Interviewer: The target is the zinc/iron-chelating domain-containing protein from Pyramidobacter.

Target sequence: MSSGPRRTARELPWWACGGLRFECLGCGRCCRGASGGIFMRPVEERRIAAALNLTAEQLRSRFETTRWRFPSLRETGCGRCVMNGDDGRCRVYACRPVECRTWPFWPELLESPQTWQAAAHRCPGMDSGPLWSPRRIAAVLAAHENYAEKLSREWRKEAR

Starting minibinder: MTPAQQAVIEAALAAKAPIVRAAFERHEREIAESGDPDAAQIYRYQRIKRLRTLYRSPVVLALDERGLDRVPDAELDRRFDEFVRSQ

Co-folded model of the target and the binder:
Amino acid sequence: MSSGPRRTARELPWWACGGLRFECLGCGRCCRGASGGIFMRPVEERRIAAALNLTAEQLRSRFETTRWRFPSLRETGCGRCVMNGDDGRCRVYACRPVECRTWPFWPELLESPQTWQAAAHRCPGMDSGPLWSPRRIAAVLAAHENYAEKLSREWRKEAR
Amino acid sequence: MTPAQQAVIEAALAAKAPIVRAAFERHEREIAESGDPDAAQIYRYQRIKRLRTLYRSPVVLALDERGLDRVPDAELDRRFDEFVRSQ
Repeated sequence: MSSGPRRTARELPWWACGGLRFECLGCGRCCRGASGGIFMRPVEERRIAAALNLTAEQLRSRFETTRWRFPSLRETGCGRCVMNGDDGRCRVYACRPVECRTWPFWPELLESPQTWQAAAHRCPGMDSGPLWSPRRIAAVLAAHENYAEKLSREWRKEAR
Repeated sequence: MTPAQQAVIEAALAAKAPIVRAAFERHEREIAESGDPDAAQIYRYQRIKRLRTLYRSPVVLALDERGLDRVPDAELDRRFDEFVRSQ
């Protein structure tokens, strides 16, 4: 079940007819965004640890912090993600948590053309590259559905 | 921070007020509808990150367009957080 109110059934999303263009250019700007949480489900944590050739415990001690009650990737000063490499790229790009994997197709960014355009100023790959069909965008948005509830439930099970 | 830089920041925050208000209203509805208070806090941490991200880029561009020196990200974040509390 969706965790928020939805628009009425009478209205399609503004992107529904044409889709949107996006291609990641590897600029690293999303790794240096504002401070917050970079949460991971337990399976995502395991994938990241494996990609770095670490145990989950080693990943936790070296690269994570606690936000609220859950693991988050650590940030260095000014909100830079610990996984932002010296070349500006994400060290764990292929196994990014859902928040990073789904950029720029977040519910908040797709709220209106204005929110999309505001994000596009920061991300040079937005409005560029291949067309993402409305169906593909909807599938990406579905990854956000109940993500926080799944994350909290799964970590509570791990604590048992 | 100079008066000119402050004016750019204030204009950017004013322009974002409707988006910030809409996001807070959505967040409050999601908290009220959630059966999981931990999930509500996860949404809050992610929401602040997203809103700050949407705010910073227009400010940086507007300062650059006017030939004004950059403002440190930490200061921009403090101004954003103050604005959010006033909403």

All structures and binding effects discussed here are computed predictions, not experimental findings.

How does p.Asp38Asn + p.Ile42Thr, in the binder's second helix, fare?

Designer: It ranks far lower, and no reliable complex emerges. Asp38 formed salt bridges with target Arg69 and Arg156, while Ile42 nestled against target Phe39, Phe70 and Leu151. Losing either the charge or the hydrophobic bulk could be responsible.

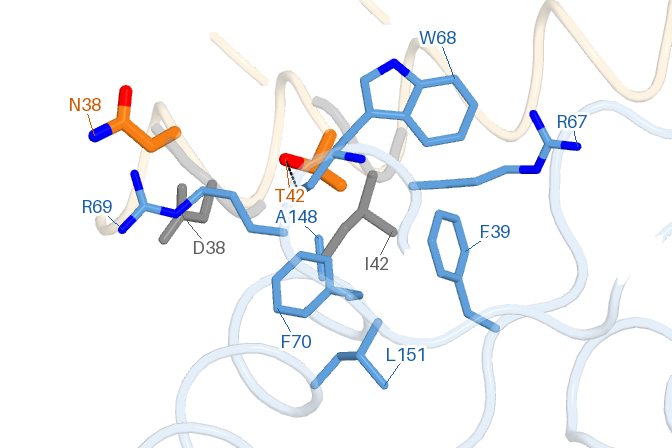
p.Asp38Asn + p.Ile42Thr, with old side chains gray, new ones orange, and target residues including Phe39, Arg69 and Phe70 blue. Only one of the repeated predictions is pictured each time, with dashes for its possible hydrogen bonds; only those that persist from model to model count as bonds in the text.

Interviewer: What about p.Arg56Trp, further along that helix?

Designer: Predicted binding is about the same. Arginine lay against target Ala34, whereas tryptophan meets target Arg122, apparently an even trade. The starting sequence remains the working design.

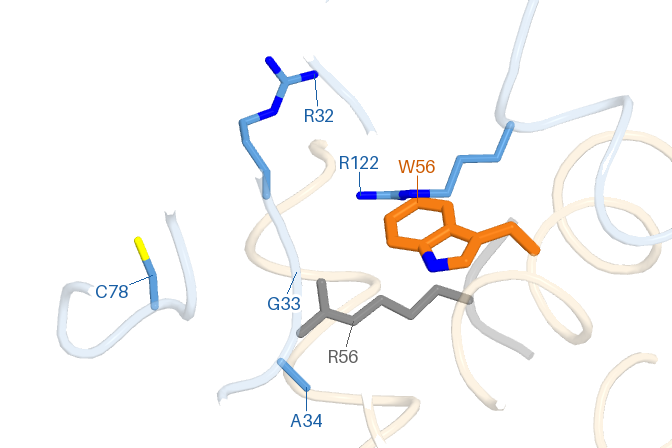
p.Arg56Trp near target Ala34 and Arg122.

Interviewer: And p.Asp36Tyr + p.Leu54Arg?

Designer: That is a large predicted loss, with no dependable pose. The binder's loop residue Asp36 bonded to target Ser152 and Arg156, and its Leu54 sat against target Leu109 and Ala119. Removing a salt bridge and putting charge on a nonpolar patch could each hurt.

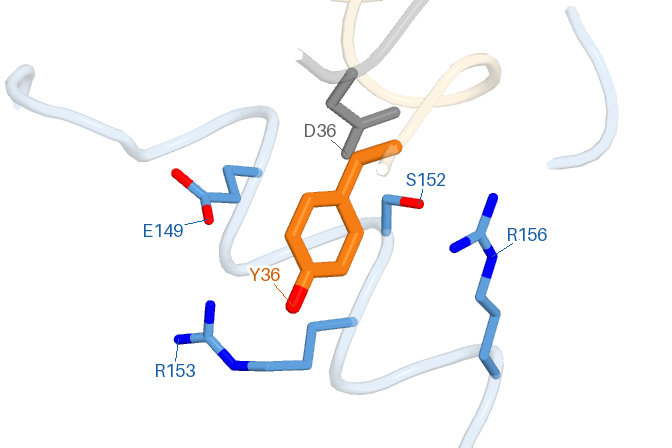
p.Asp36Tyr beside target Ser152 and Arg156.

Interviewer: What does p.Glu30Leu + p.Asp38Leu do?

Designer: It ranks about level. Position 30, in the first helix, has no stable contact either way. Leu38 gives up aspartate's salt bridges but rests against target Arg69 and Phe70, so the charge seems dispensable in this candidate.

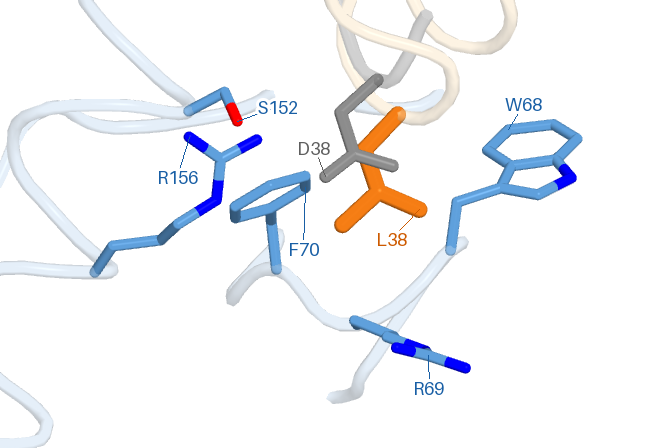
p.Asp38Leu with target Arg69, Phe70 and Arg156.

Interviewer: How about p.Glu30His + p.Glu33Thr?

Designer: The ranking hardly moves. Neither glutamate engaged the target consistently, nor does Thr33. His30 adds a hydrogen bond to target Glu149 without evident benefit.

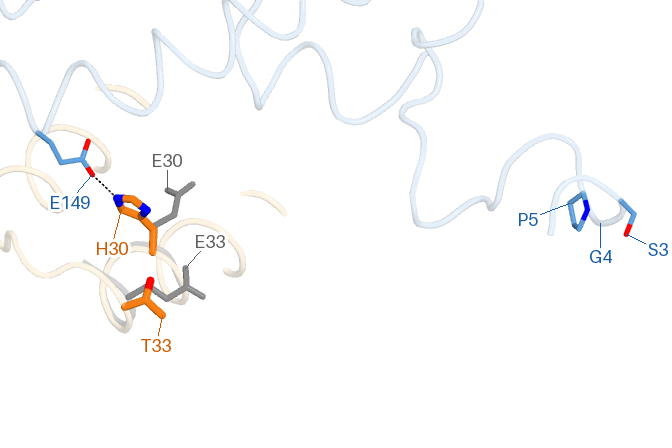
p.Glu30His + p.Glu33Thr with target Pro5 and Glu149.

Interviewer: What happens with p.Asp38Trp?

Designer: It is predicted to bind worse. Tryptophan touches target Trp68, Arg69, Phe70 and Arg156 but loses aspartate's polar bonds. Since leucine was tolerated, I suspect the added bulk matters.

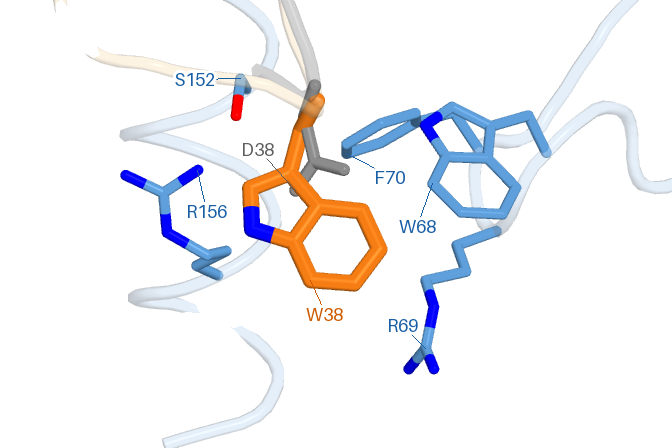
p.Asp38Trp among target Trp68, Arg69, Phe70 and Arg156.

Interviewer: And p.Asp77Asn, in the third helix?

Designer: This replacement is predicted to improve binding and joins the working design. Aspartate had no lasting contact, while asparagine, whose amide can donate hydrogen bonds, bonds to the backbone of target Gly33. Binder Arg52 also gains a bond to the backbone of target Ala34, so a better hold on that loop may explain the gain.

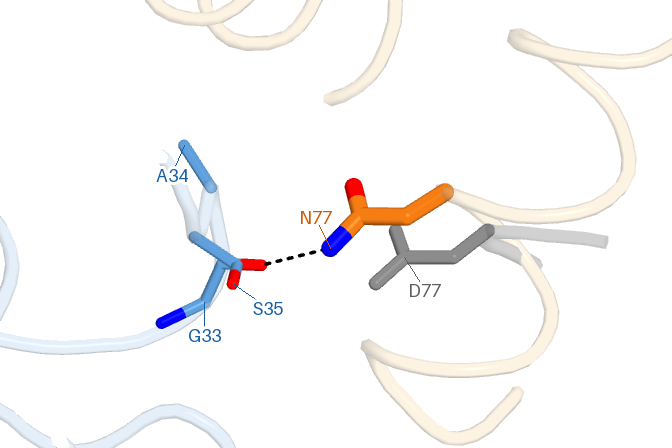
p.Asp77Asn beside target Gly33, Ala34 and Ser35.

Interviewer: Where does p.Asp38Met + p.Ala39Trp land?

Designer: Far below the working design, with no trustworthy pose. Ala39 fitted against target Ala148 and Glu149, where tryptophan may lack room. Aspartate's polar group disappears too, so the cause is unsettled.

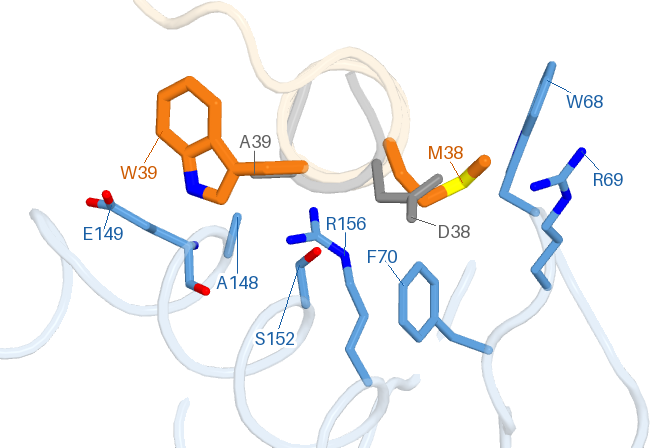
p.Asp38Met + p.Ala39Trp with target Arg69, Ala148 and Glu149.

Interviewer: What about p.Ile42Leu?

Designer: It ranks lower. Both side chains touch target Phe39, Phe70, Ala148 and Leu151, so those contacts don't explain it. Isoleucine's branching may fit better, and binder Arg52 also loses its hold on target Ala34.

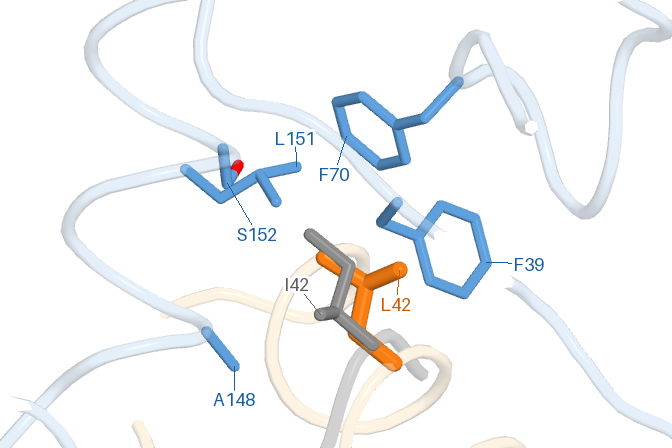
p.Ile42Leu against target Phe39, Phe70 and Leu151.

Interviewer: And p.Ile42Leu + p.Thr53Trp?

Designer: This candidate is also inferior to the working design by the score. Thr53, in the second helix, touched target Trp103 and Trp106. Tryptophan keeps the former and reaches target Cys30, Ala119 and Arg122, among others, but that broader contact doesn't rescue the Leu42 variant.

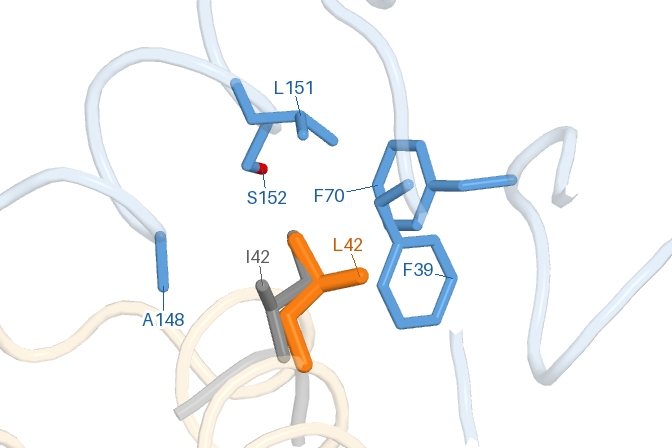
p.Ile42Leu with target Phe39, Phe70 and Ala148.

Interviewer: How does p.Leu54Ala + p.Arg56Pro compare?

Designer: It is predicted to impair binding, and the binder shifts. Leu54 leaned on target Leu109 and Thr115, a region alanine only grazes. Position 56 trades target Gly33 for Arg122, and proline may strain the helix. Either replacement could be at fault.

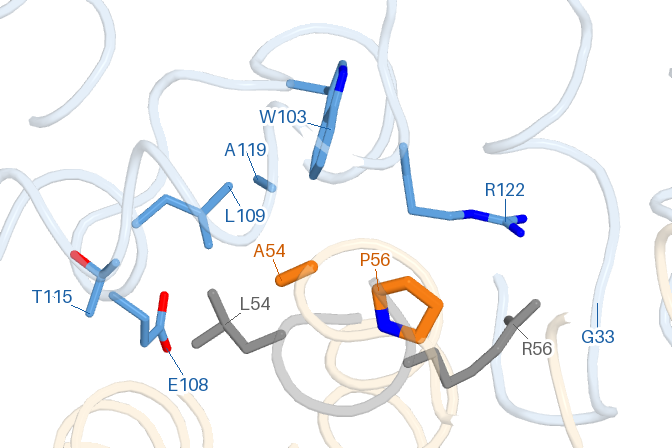
p.Leu54Ala + p.Arg56Pro with target Gly33, Leu109, Thr115 and Arg122.

Interviewer: What does p.Tyr45Leu change?

Designer: Little in predicted binding. This second-helix position keeps its contact with target Phe39 and loses target Arg67, suggesting that a smaller hydrophobic group suffices.

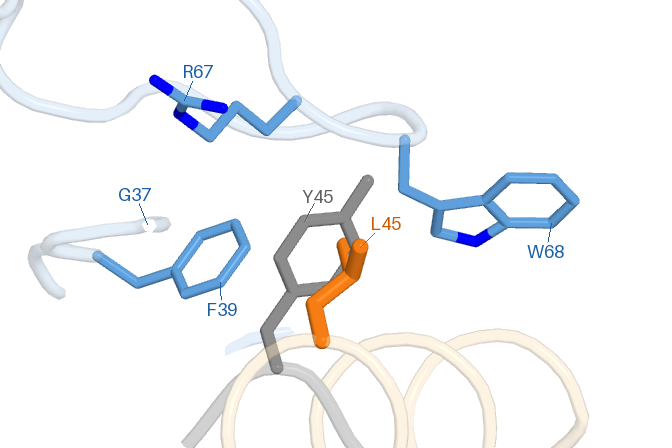
p.Tyr45Leu near target Phe39 and Arg67.

Interviewer: And p.Tyr43His + p.Leu61Gln, on the same helix?

Designer: They are roughly neutral by the score. Histidine preserves tyrosine's hydrogen bond to target Glu149. Glutamine stays against target His121, as leucine did, and adds a hydrogen bond. The working design still carries only p.Asp77Asn.

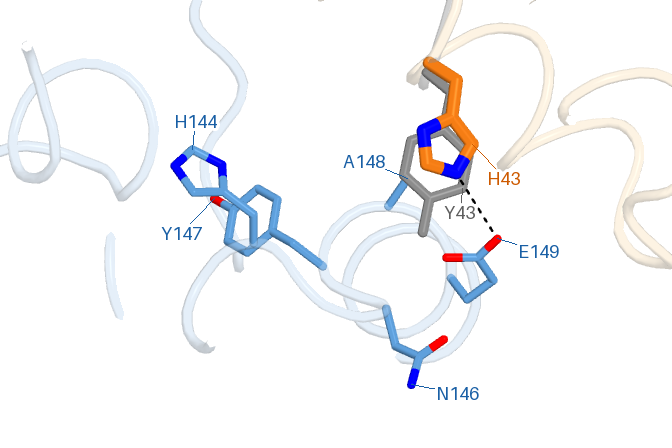
p.Tyr43His beside target Ala148 and Glu149.

Interviewer: What comes of p.His27Lys + p.Ser57Gly?

Designer: A large predicted gain, and both enter the working design. His27, in the first helix, only brushed target Glu108, whereas the longer lysine hydrogen-bonds to the backbone of target His144. Binder Ala23 now meets target Glu108 and Glu111, though binder Tyr43 leaves target Ala148 and Glu149. Position 57 makes scant contact before or after. Better seating of the first helix is plausible, but neither replacement can be credited alone.

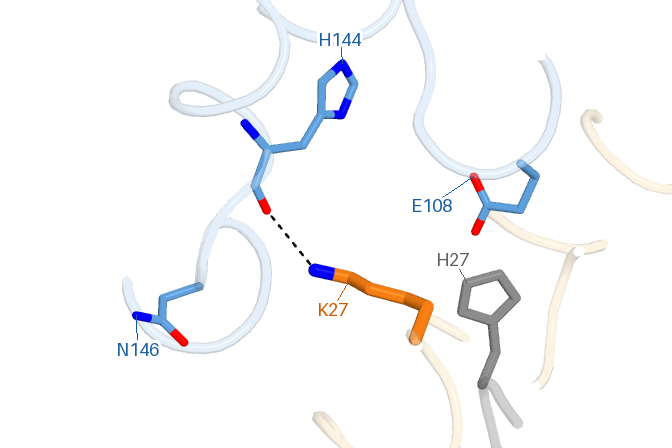
p.His27Lys near target Glu108 and His144, with the old binder overlaid on the new pose.

Interviewer: Where does p.Ala22Ser + p.Gln46Trp rank?

Designer: About even with the working design. Position 22, in the first helix, only skims target Glu111 either way. In the second helix, tryptophan keeps glutamine's hydrogen bond to target Glu99 and adds contact with target Phe39, Val98 and Tyr147. Binder Arg50 loses its salt bridge to that same glutamate, which may offset the extra packing.

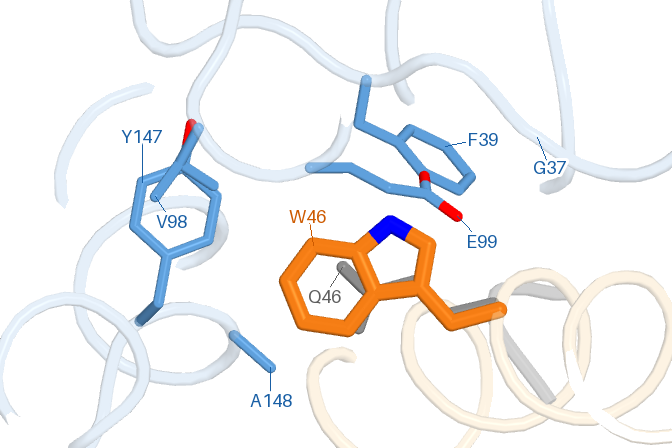
p.Gln46Trp among target Phe39, Val98, Glu99 and Tyr147.

Interviewer: How about p.Arg26Leu?

Designer: It is predicted to bind far worse. Arg26 formed a salt bridge with target Glu111, despite lying near target Arg10, while leucine finds no stable partner. Binder Ile19 and Ala23 lose contacts too, suggesting that the bridge anchors the first helix.

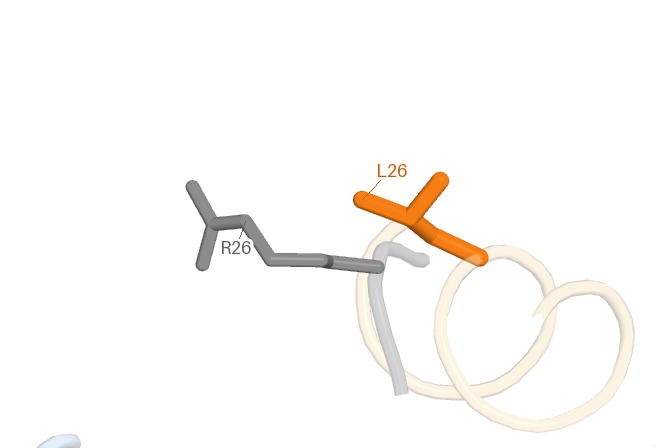
p.Arg26Leu, with the old binder overlaid on the new pose and no target residue near enough to draw.

Interviewer: And p.Gln41Met + p.Gln46Asp?

Designer: Predicted binding is essentially unchanged. Methionine rests on target Trp68, as glutamine did. Asp46 swaps a hydrogen bond with target Glu99 for a like charge beside it, but binder Lys49 gains a salt bridge to that glutamate, perhaps compensating.

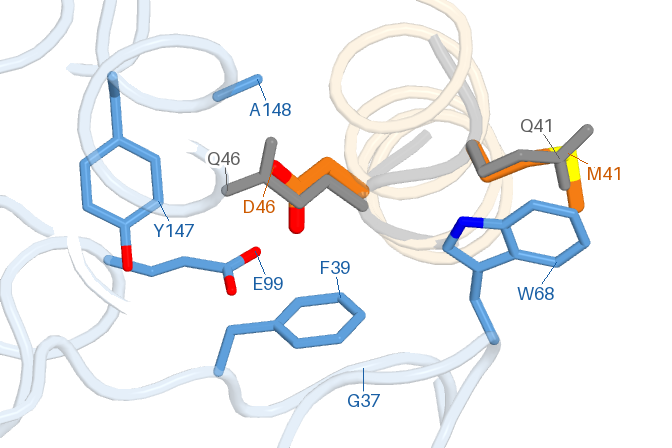
p.Gln41Met + p.Gln46Asp with target Phe39, Trp68 and Glu99.

Interviewer: Which candidate ranks highest overall?

Designer: The one carrying p.His27Lys + p.Ser57Gly + p.Asp77Asn. It is predicted to bind far better than the start, with a confidently modelled interface, although binder Asn77 no longer shows a steady target contact there.

Final minibinder: MTPAQQAVIEAALAAKAPIVRAAFERKEREIAESGDPDAAQIYRYQRIKRLRTLYRGPVVLALDERGLDRVPDAELNRRFDEFVRSQ

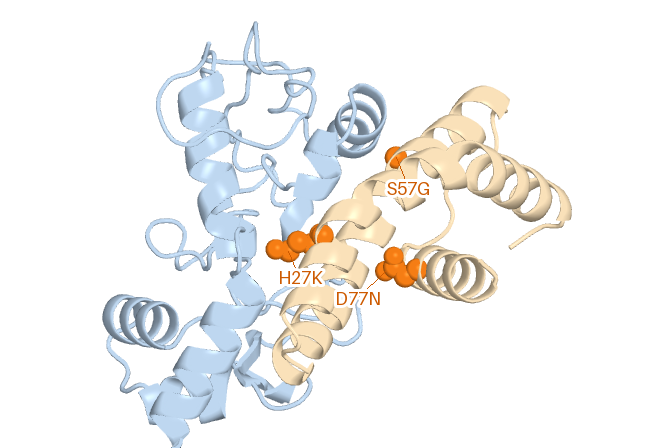
The whole final complex, with the target pale blue, the binder pale orange, and side chains that differ from the start as orange spheres.

Interviewer: So what does this target want from a binder?

Designer: The predictions favor a second helix with well-fitted hydrophobic side chains: isoleucine rather than leucine at binder position 42, against target Phe39, Phe70 and Leu151, and probably leucine at 54, against target Leu109. On the first helix, they favor arginine at 26, paired with target Glu111, and lysine at 27, reaching the backbone of target His144, though that lysine is only assessed together with glycine at 57. Asparagine is preferred to aspartate at 77.

Binder Asp36 and Asp38 suit target Arg156, although leucine is tolerated at 38, and position 39 probably needs to stay small. Binder positions 30, 41, 43, 45, 46 and 61 look more forgiving.

The predictions argue against tryptophan at 38 and leucine at 26 or 42. Tyrosine at 36, tryptophan at 39, threonine at 42, arginine or alanine at 54 and proline at 56 are also suspect, but each appears only alongside another replacement. Extra contact alone does not reliably raise a candidate's rank.